Interviewer: The target is a HAD family hydrolase: MPHLISFDIDGTLVTGNGPGPITLDMVRRALEHGHIIGSCSDRPVQDQKNMWAAAGIEVSFTVLKHKLDDVKVRFTECEVYYHIGDTDMDKHYAQLSGFEFVQVQIMEPHPWMFDEDNEVKWGPQGRGMPNQQPTRPAATPHATIEAAVPQPDAWG

The starting design is a 78-residue minibinder: MEEYIEKLRKIKDADELLELLKEIARRYSSYRPFAEMLRDRLKKRRKSIKSEEELKEYVEELVEIIIYRIEFKERKKQ

Here is the predicted structure of the unmutated complex.
Amino acid sequence: MPHLISFDIDGTLVTGNGPGPITLDMVRRALEHGHIIGSCSDRPVQDQKNMWAAAGIEVSFTVLKHKLDDVKVRFTECEVYYHIGDTDMDKHYAQLSGFEFVQVQIMEPHPWMFDEDNEVKWGPQGRGMPNQQPTRPAATPHATIEAAVPQPDAWG
Amino acid sequence: MEEYIEKLRKIKDADELLELLKEIARRYSSYRPFAEMLRDRLKKRRKSIKSEEELKEYVEELVEIIIYRIEFKERKKQ
């Protein structure tokens, strides 16, 4: 059963403004794992599509943040529905839409985030956590203290 | 900020939205980075969009994005 993974762009993906910790290599690996991938953002839909096209990544959906529930209507047979983002607005719409919200700053690495050296190489502006990543895929400590709360008024 | 929701619903073109974003950025510092980002996106896309219908859709999506942000932030204050 595939996962469905909805990415916020700004503050979450390296292609965001500001850039986030999720790299395009990670997204490509999520596709290789057979997951359904798309974006849910406060960028107009065509701007989201243009970003994916420039990255050479073919995604299954691009939606406005307040329309995340449309994704679950379209893709009914996924094992789990994640929305990965950085703000309380991401959390709000994930919860309203029946998605599991994943705060990118403190998330436990998913299998698709590990590279061929079994390392998680976060984006250069991101959570600052690559030196805390263990050498084994399953052993990354949760760092939930000061970064657990989505930032208010941050770009989503 | 809620007073802008009705103005936003009446926006019909890019010029009206650009003026409203300028006013919001000037008057409300908490919205300034958001408003300036949307203004810059609209200015850039306006140069590349050839279809009036495509530009209208882009403007309508920006209006929705702004309204939902205002509604979220105002509810959070409660």

Where do they meet?

Designer: The binder's fourth helix lies across the target's Asp42, Pro44, Leu64 and His66 and reaches a target helix bearing Asp88, Met89 and His92. Its third helix meets target Asp10, Arg43, Asp47 and Trp155. All structures and binding outcomes here are computed, not measured.

Interviewer: Binder Phe72 rests against target Asp88, Met89 and His92. What does Phe72 to Met do to the interaction?

Designer: It loosens the predicted interaction greatly. Met keeps target Met89 and His92 but loses Asp88, so a flexible chain may cover this surface less well than a flat ring. The starting design remains the reference, the one to beat.

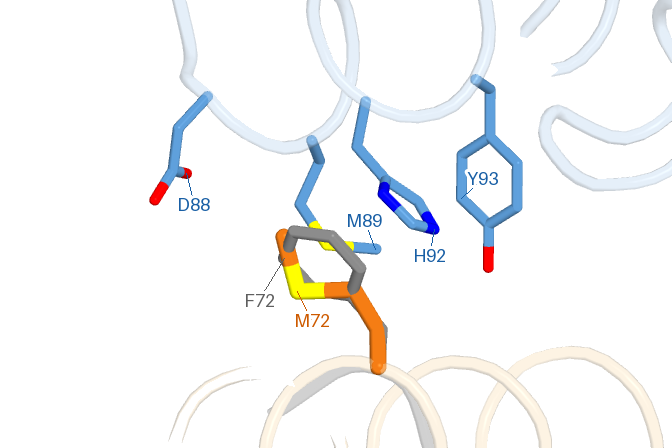
Phe72 to Met near target Asp88, Met89 and His92, with the old binder overlaid on the new pose, the old side chain gray, the new orange and target residues blue. Throughout, dashed lines are the polar contacts of just the one model drawn; the text counts only contacts that most of the models share.

Interviewer: What is the expected outcome of Phe72 to Leu with Lys76 to Met? That lysine forms a salt bridge with target Asp88.

Designer: Probably diminished binding. Leu meets target Met89 and Tyr93, and the new Met meets His92. Neither engages Asp88, which may explain the loss.

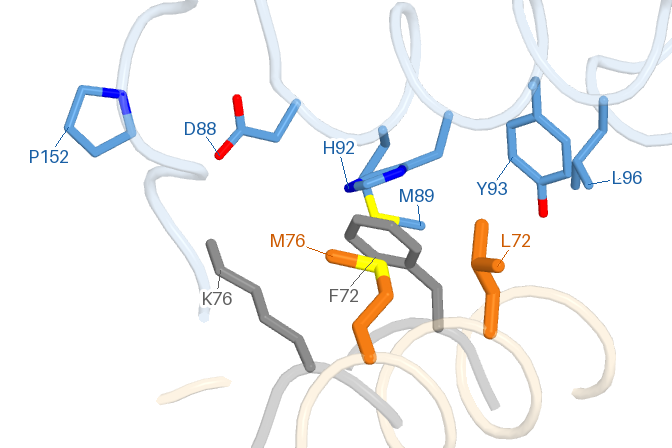
Phe72 to Leu and Lys76 to Met, with target Asp88, Met89, His92 and Tyr93.

Interviewer: Binder Glu61 touches target Pro44, Val45 and Leu64 and hydrogen-bonds to the Val45 backbone. Would Glu61 to Ile make binding worse or better?

Designer: Far worse, by prediction, and the candidate has no reliable placement on the target. Ile's side chain cannot make that hydrogen bond, and its branching may fit poorly.

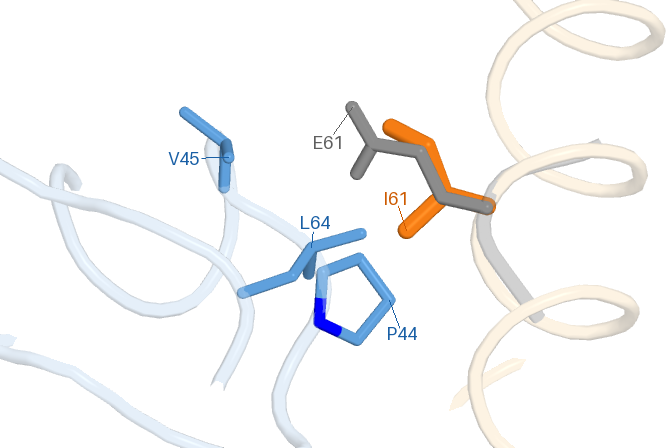
Glu61 to Ile, overlaid on the earlier pose beside target Pro44, Val45 and Leu64.

Interviewer: Would you expect Phe72 to Leu alone, replacing the ring on target Asp88, Met89 and His92, to loosen the hold?

Designer: Yes, the modelled hold loosens sharply. Like Met, Leu keeps target Met89 and His92 but misses Asp88. The earlier pair suffers less, suggesting that Met76 partly compensates when the binder lacks the ring.

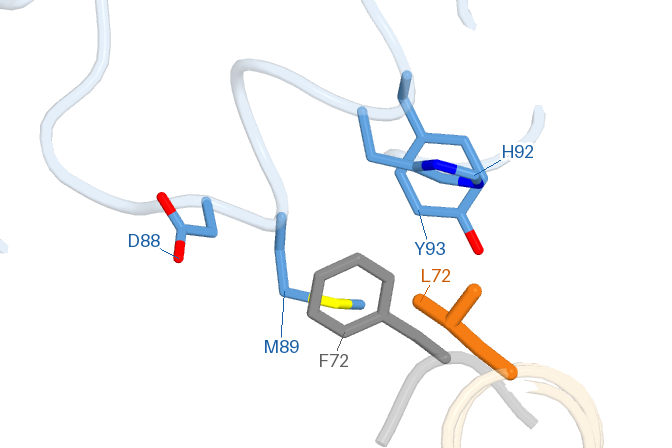
Phe72 to Leu, with target Asp88, Met89 and His92.

Interviewer: Binder Ile65 sits among target Asp42, Pro44 and Leu64. After Ile65 to Phe, does the binder attach better?

Designer: No, it is predicted to attach far less well, and no dependable binding arrangement emerges. The ring is probably too bulky for this central spot.

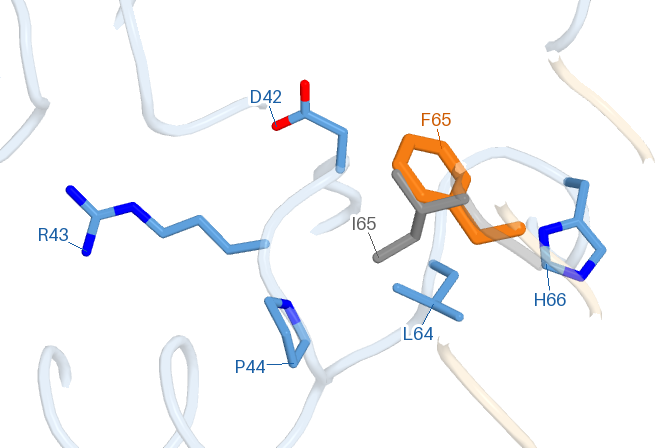
Ile65 to Phe, with target Asp42, Pro44 and Leu64.

Interviewer: Binder Tyr58 and Leu62 both touch target Pro44, and the tyrosine hydrogen-bonds to target Asp47. What do Tyr58 to Phe and Leu62 to Gly do together?

Designer: They loosen the computed interaction. Neither new residue holds a stable contact, and binder Arg45 loses its salt bridge to target Asp47. The missing hydroxyl, the lost packing or glycine's weak helix preference could each contribute.

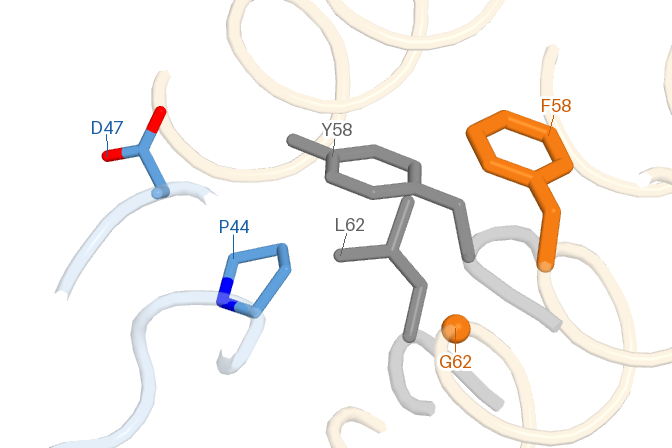
Tyr58 to Phe and Leu62 to Gly, with target Pro44 and Asp47.

Interviewer: What outcome is expected from Arg45 to Leu, which replaces that salt-bridge partner of target Asp47?

Designer: Probably much diminished binding. Leu makes no lasting contact, and new hydrogen bonds from binder Tyr68 do not make up the difference. The acidic target residue seems to want a positive partner.

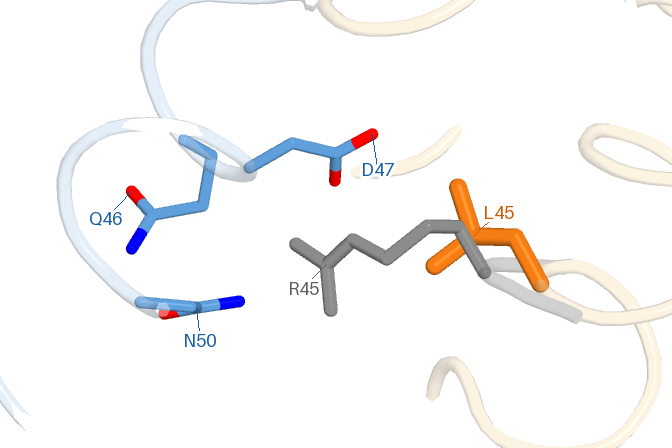
Arg45 to Leu, with target Gln46, Asp47 and Asn50.

Interviewer: Binder Phe34 leans on target Trp155, and Phe72 on target Asp88, Met89 and His92. Would Phe34 to Tyr with Phe72 to Trp be worse or better?

Designer: Far worse for predicted binding. Both rings keep their partners, while binder Arg41 and Glu61 lose some packing and Tyr68 gains some. The contacts do not explain so large a drop.

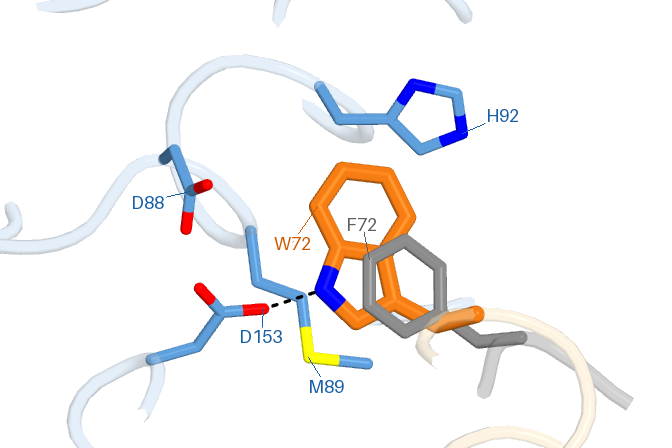
Phe72 to Trp, with target Asp88, Met89 and His92.

Interviewer: Binder Leu38 only grazes target Asp42, while Tyr58 engages target Pro44 and Asp47. Would Leu38 to Phe with Tyr58 to Ala loosen the hold?

Designer: Yes, the predicted hold loosens greatly. Neither replacement stays in contact, and the binder shifts, gaining contacts with target Trp155 but losing its Arg41 salt bridge to target Asp10. Either added bulk or the lost tyrosine could be responsible.

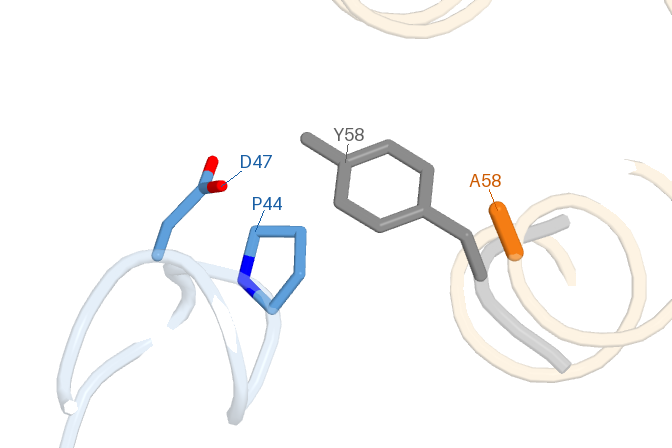
Tyr58 to Ala, with target Pro44 and Asp47.

Interviewer: Does the binder attach better after Phe34 to Tyr alone, at the contact with target Trp155?

Designer: No, it is expected to attach less well. Tyr has no consistent target contact, perhaps because its hydroxyl is awkward to accommodate. The loss is smaller than with Trp72 alongside, suggesting that the binder's larger ring adds its own cost.

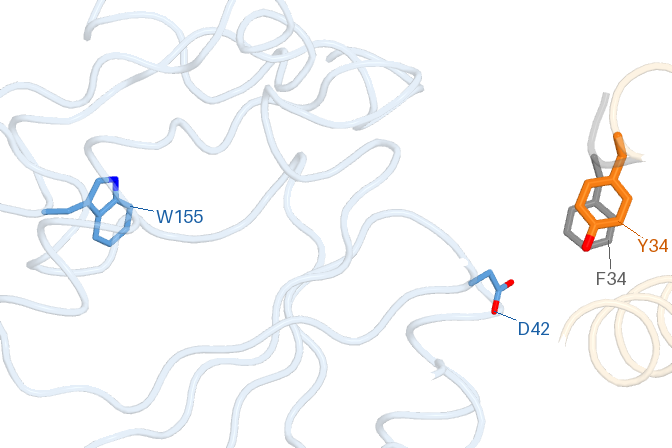
Phe34 to Tyr, with target Asp42 and Trp155.

Interviewer: What does Glu61 to Val do, where the glutamate meets target Pro44, Val45 and Leu64?

Designer: It loosens the modelled interaction severely, leaving the binder's placement uncertain. Like Ile, Val branches near the backbone and offers no side-chain hydrogen bond to target Val45, so the two may share a cause.

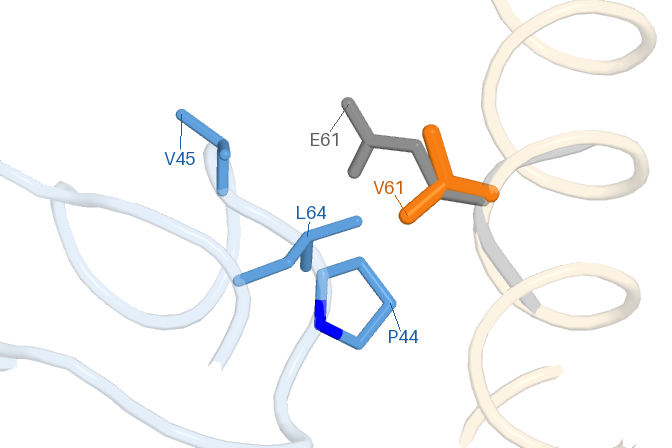
Glu61 to Val, overlaid on the earlier pose beside target Pro44, Val45 and Leu64.

Interviewer: Binder Phe34 touches target Trp155, and Tyr68 touches target His66. What do you expect from Phe34 to Met with Tyr68 to Phe?

Designer: Probably diminished binding. Both contacts persist, so there is no clear explanation, and neither substitution can be singled out. The starting design is still the reference.

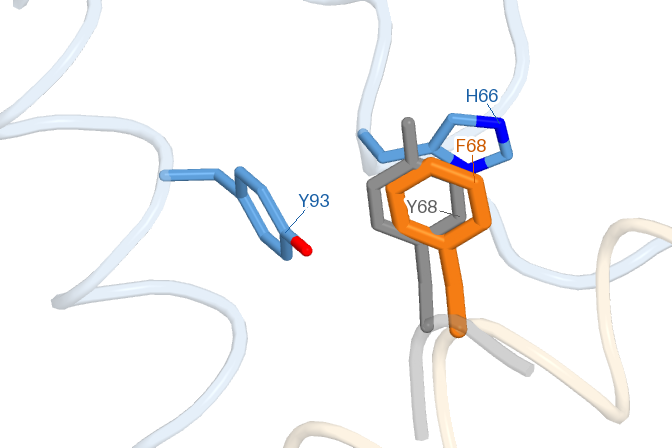
Tyr68 to Phe, with target His66 and Tyr93.

Interviewer: Binder Glu61 bonds to the target's Val45 backbone, and Arg75 just brushes target His92. Would Glu61 to Gln with Arg75 to Met be worse or better?

Designer: Better in predicted binding, and this candidate becomes the reference. Gln keeps the hydrogen bond and the packing against target Pro44, Val45 and Leu64, while Met settles against target His92. Shedding a charge beside nonpolar residues may help, as may the new packing, but their shares cannot be separated.

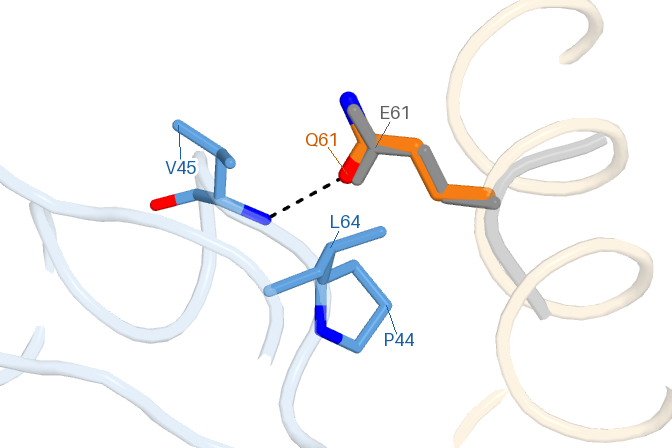
Glu61 to Gln, with target Pro44, Val45 and Leu64.

Interviewer: Ser29, in the binder's third helix, has no regular contact with the target. Would Ser29 to Pro loosen the hold?

Designer: No, it tightens the predicted hold and joins Gln61 and Met75 in the reference. Pro makes no stable contact either, but the binder shifts, bringing Leu21, Lys22 and Ala25 of its second helix against target Trp155. Proline's restricted backbone may favor that arrangement.

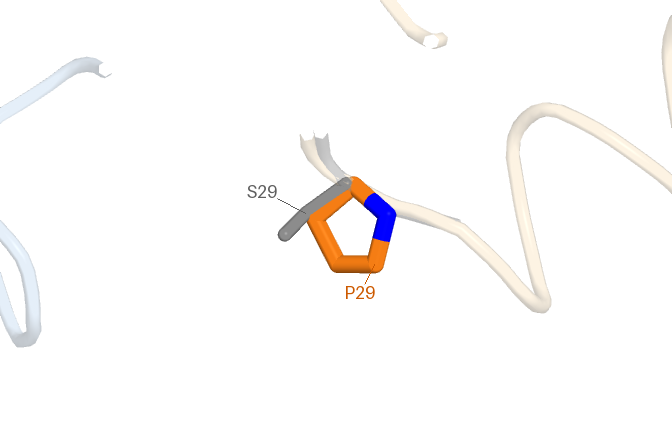
Ser29 to Pro, with the old binder overlaid on the new pose and no target residue near enough to draw.

Interviewer: Binder Ala25 now touches target Trp155, and Lys43 hydrogen-bonds to the target's Ala154 backbone. After Ala25 to Gly with Lys43 to Arg, does it attach better?

Designer: No, computed attachment is about as before, so the reference stays. Both contacts go, and the binder shifts, shedding other Trp155 contacts while its Phe34 gains target Asp42. This particular grip on Trp155 may be dispensable.

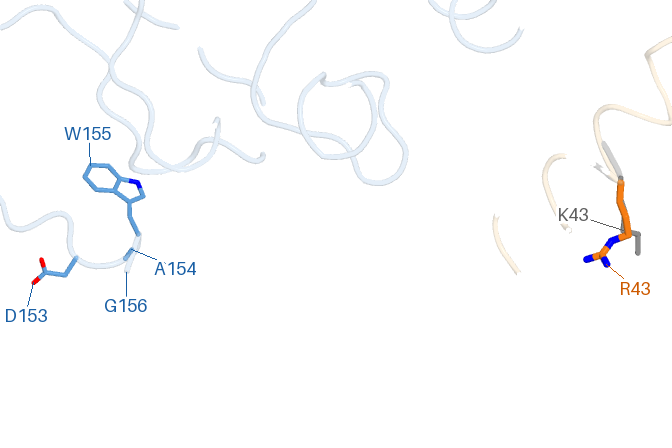
Lys43 to Arg, with target Asp153, Ala154 and Trp155.

Interviewer: Binder Tyr58 hydrogen-bonds to target Asp47, and Gln61 lies against target Pro44, Val45 and Leu64. What do Tyr58 to Phe and Gln61 to Asn do?

Designer: They loosen the predicted interaction. Phe keeps target Pro44 but loses Asp47, and Asn keeps the backbone bond to target Val45 but no longer packs against it. The missing hydroxyl, the shorter reach or both may matter.

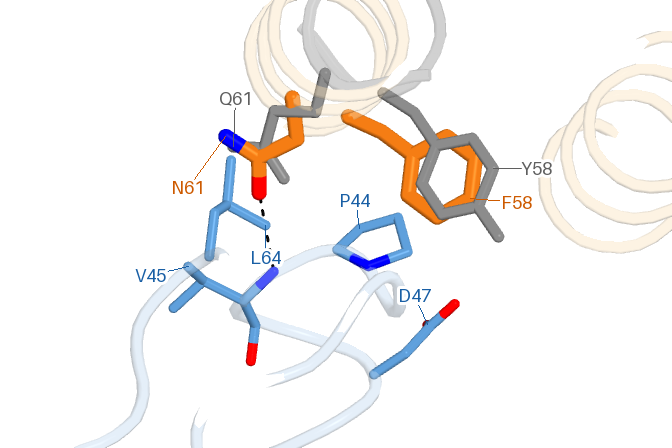
Gln61 to Asn and Tyr58 to Phe, with target Pro44, Val45, Asp47 and Leu64.

Interviewer: Leu42, in the binder's third helix, has no lasting target contact. What is the expected outcome of Leu42 to Gly?

Designer: Probably diminished binding. The binder moves, and its second helix leaves target Trp155. Glycine may weaken the helix or the internal packing that supports the binding face.

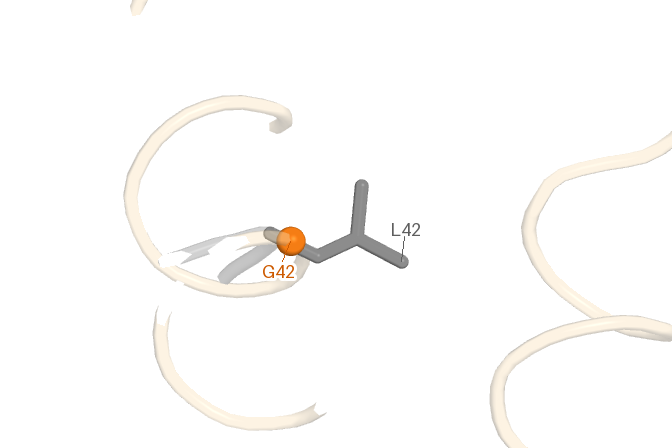
Leu42 to Gly, with no target residue near enough to draw.

Interviewer: Binder Pro33 touches target Trp155 in the starting design but has no stable contact in the reference. Would Pro33 to Gly be worse or better?

Designer: Worse, as modelled. Again the binder shifts, and its Leu21, Lys22 and Ala25 lose target Trp155. Trading a rigid residue for a flexible one may unsettle the helices.

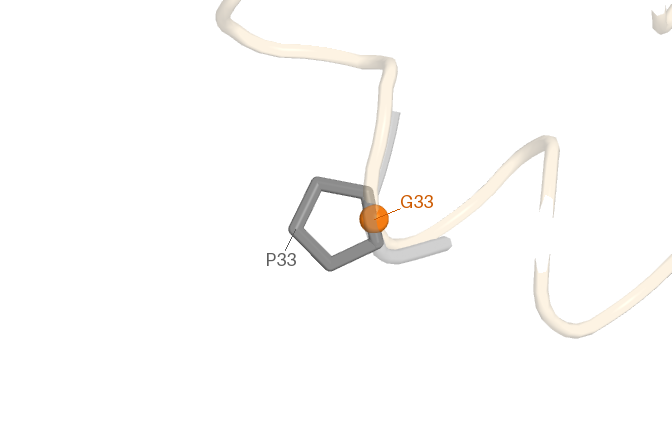
Pro33 to Gly, with no target residue close enough to show.

Interviewer: Binder Arg39 lies against target Ala154 and Trp155. Would you expect Arg39 to Val to loosen the hold?

Designer: Yes, the predicted hold loosens. Val keeps neither contact, and the binder's second helix also slips off Trp155. Arginine's long chain can lie along an aromatic ring, whereas Val is probably too short and is less suited to a helix.

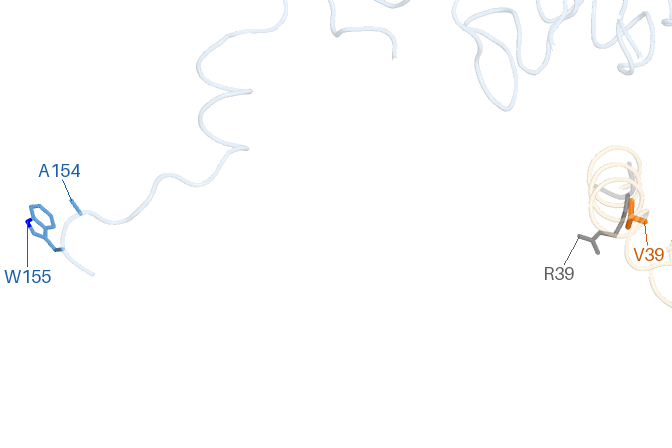
Arg39 to Val, with target Ala154 and Trp155.

Interviewer: Which design comes out best overall?

Designer: The one carrying Ser29 to Pro, Glu61 to Gln and Arg75 to Met. It is predicted to bind better than the start, with a confidently modelled interface. Its sequence is: MEEYIEKLRKIKDADELLELLKEIARRYPSYRPFAEMLRDRLKKRRKSIKSEEELKEYVEQLVEIIIYRIEFKEMKKQ

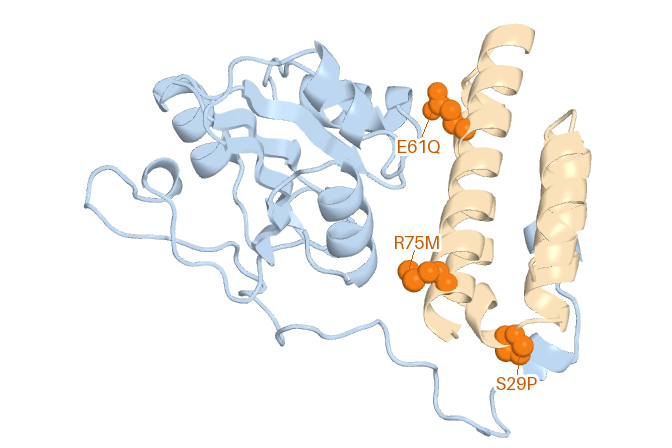
The whole final complex, with the target pale blue, the binder pale orange and the side chains that differ from the start as orange spheres.

Interviewer: What does this target want from a binder?

Designer: The predictions favor a closely fitted fourth helix. Binder position 61 suits a long polar side chain that bonds to the target's Val45 backbone, Ile65 fits among target Asp42, Pro44 and Leu64, and Phe72 covers target Asp88, Met89 and His92. Gln61 and Met75 in the binder are favored as a pair.

They also favor keeping partners for the target's acidic residues, most clearly binder Arg45 for Asp47, probably helped by the Tyr58 hydroxyl. Binder Arg41, Arg69 and Lys76 pair with target Asp10, Asp42 and Asp88, though no candidate changes any of them alone. In the binder's third helix, the predictions favor Pro29, Pro33 and Leu42, apparently for shape, and a long Arg39 against target Trp155.

They argue against Ile or Val at binder position 61, Phe at 65, Tyr at 34, Met, Leu and probably Trp at 72, and glycine at 33 or 42, even though those two positions have no steady hold on the target.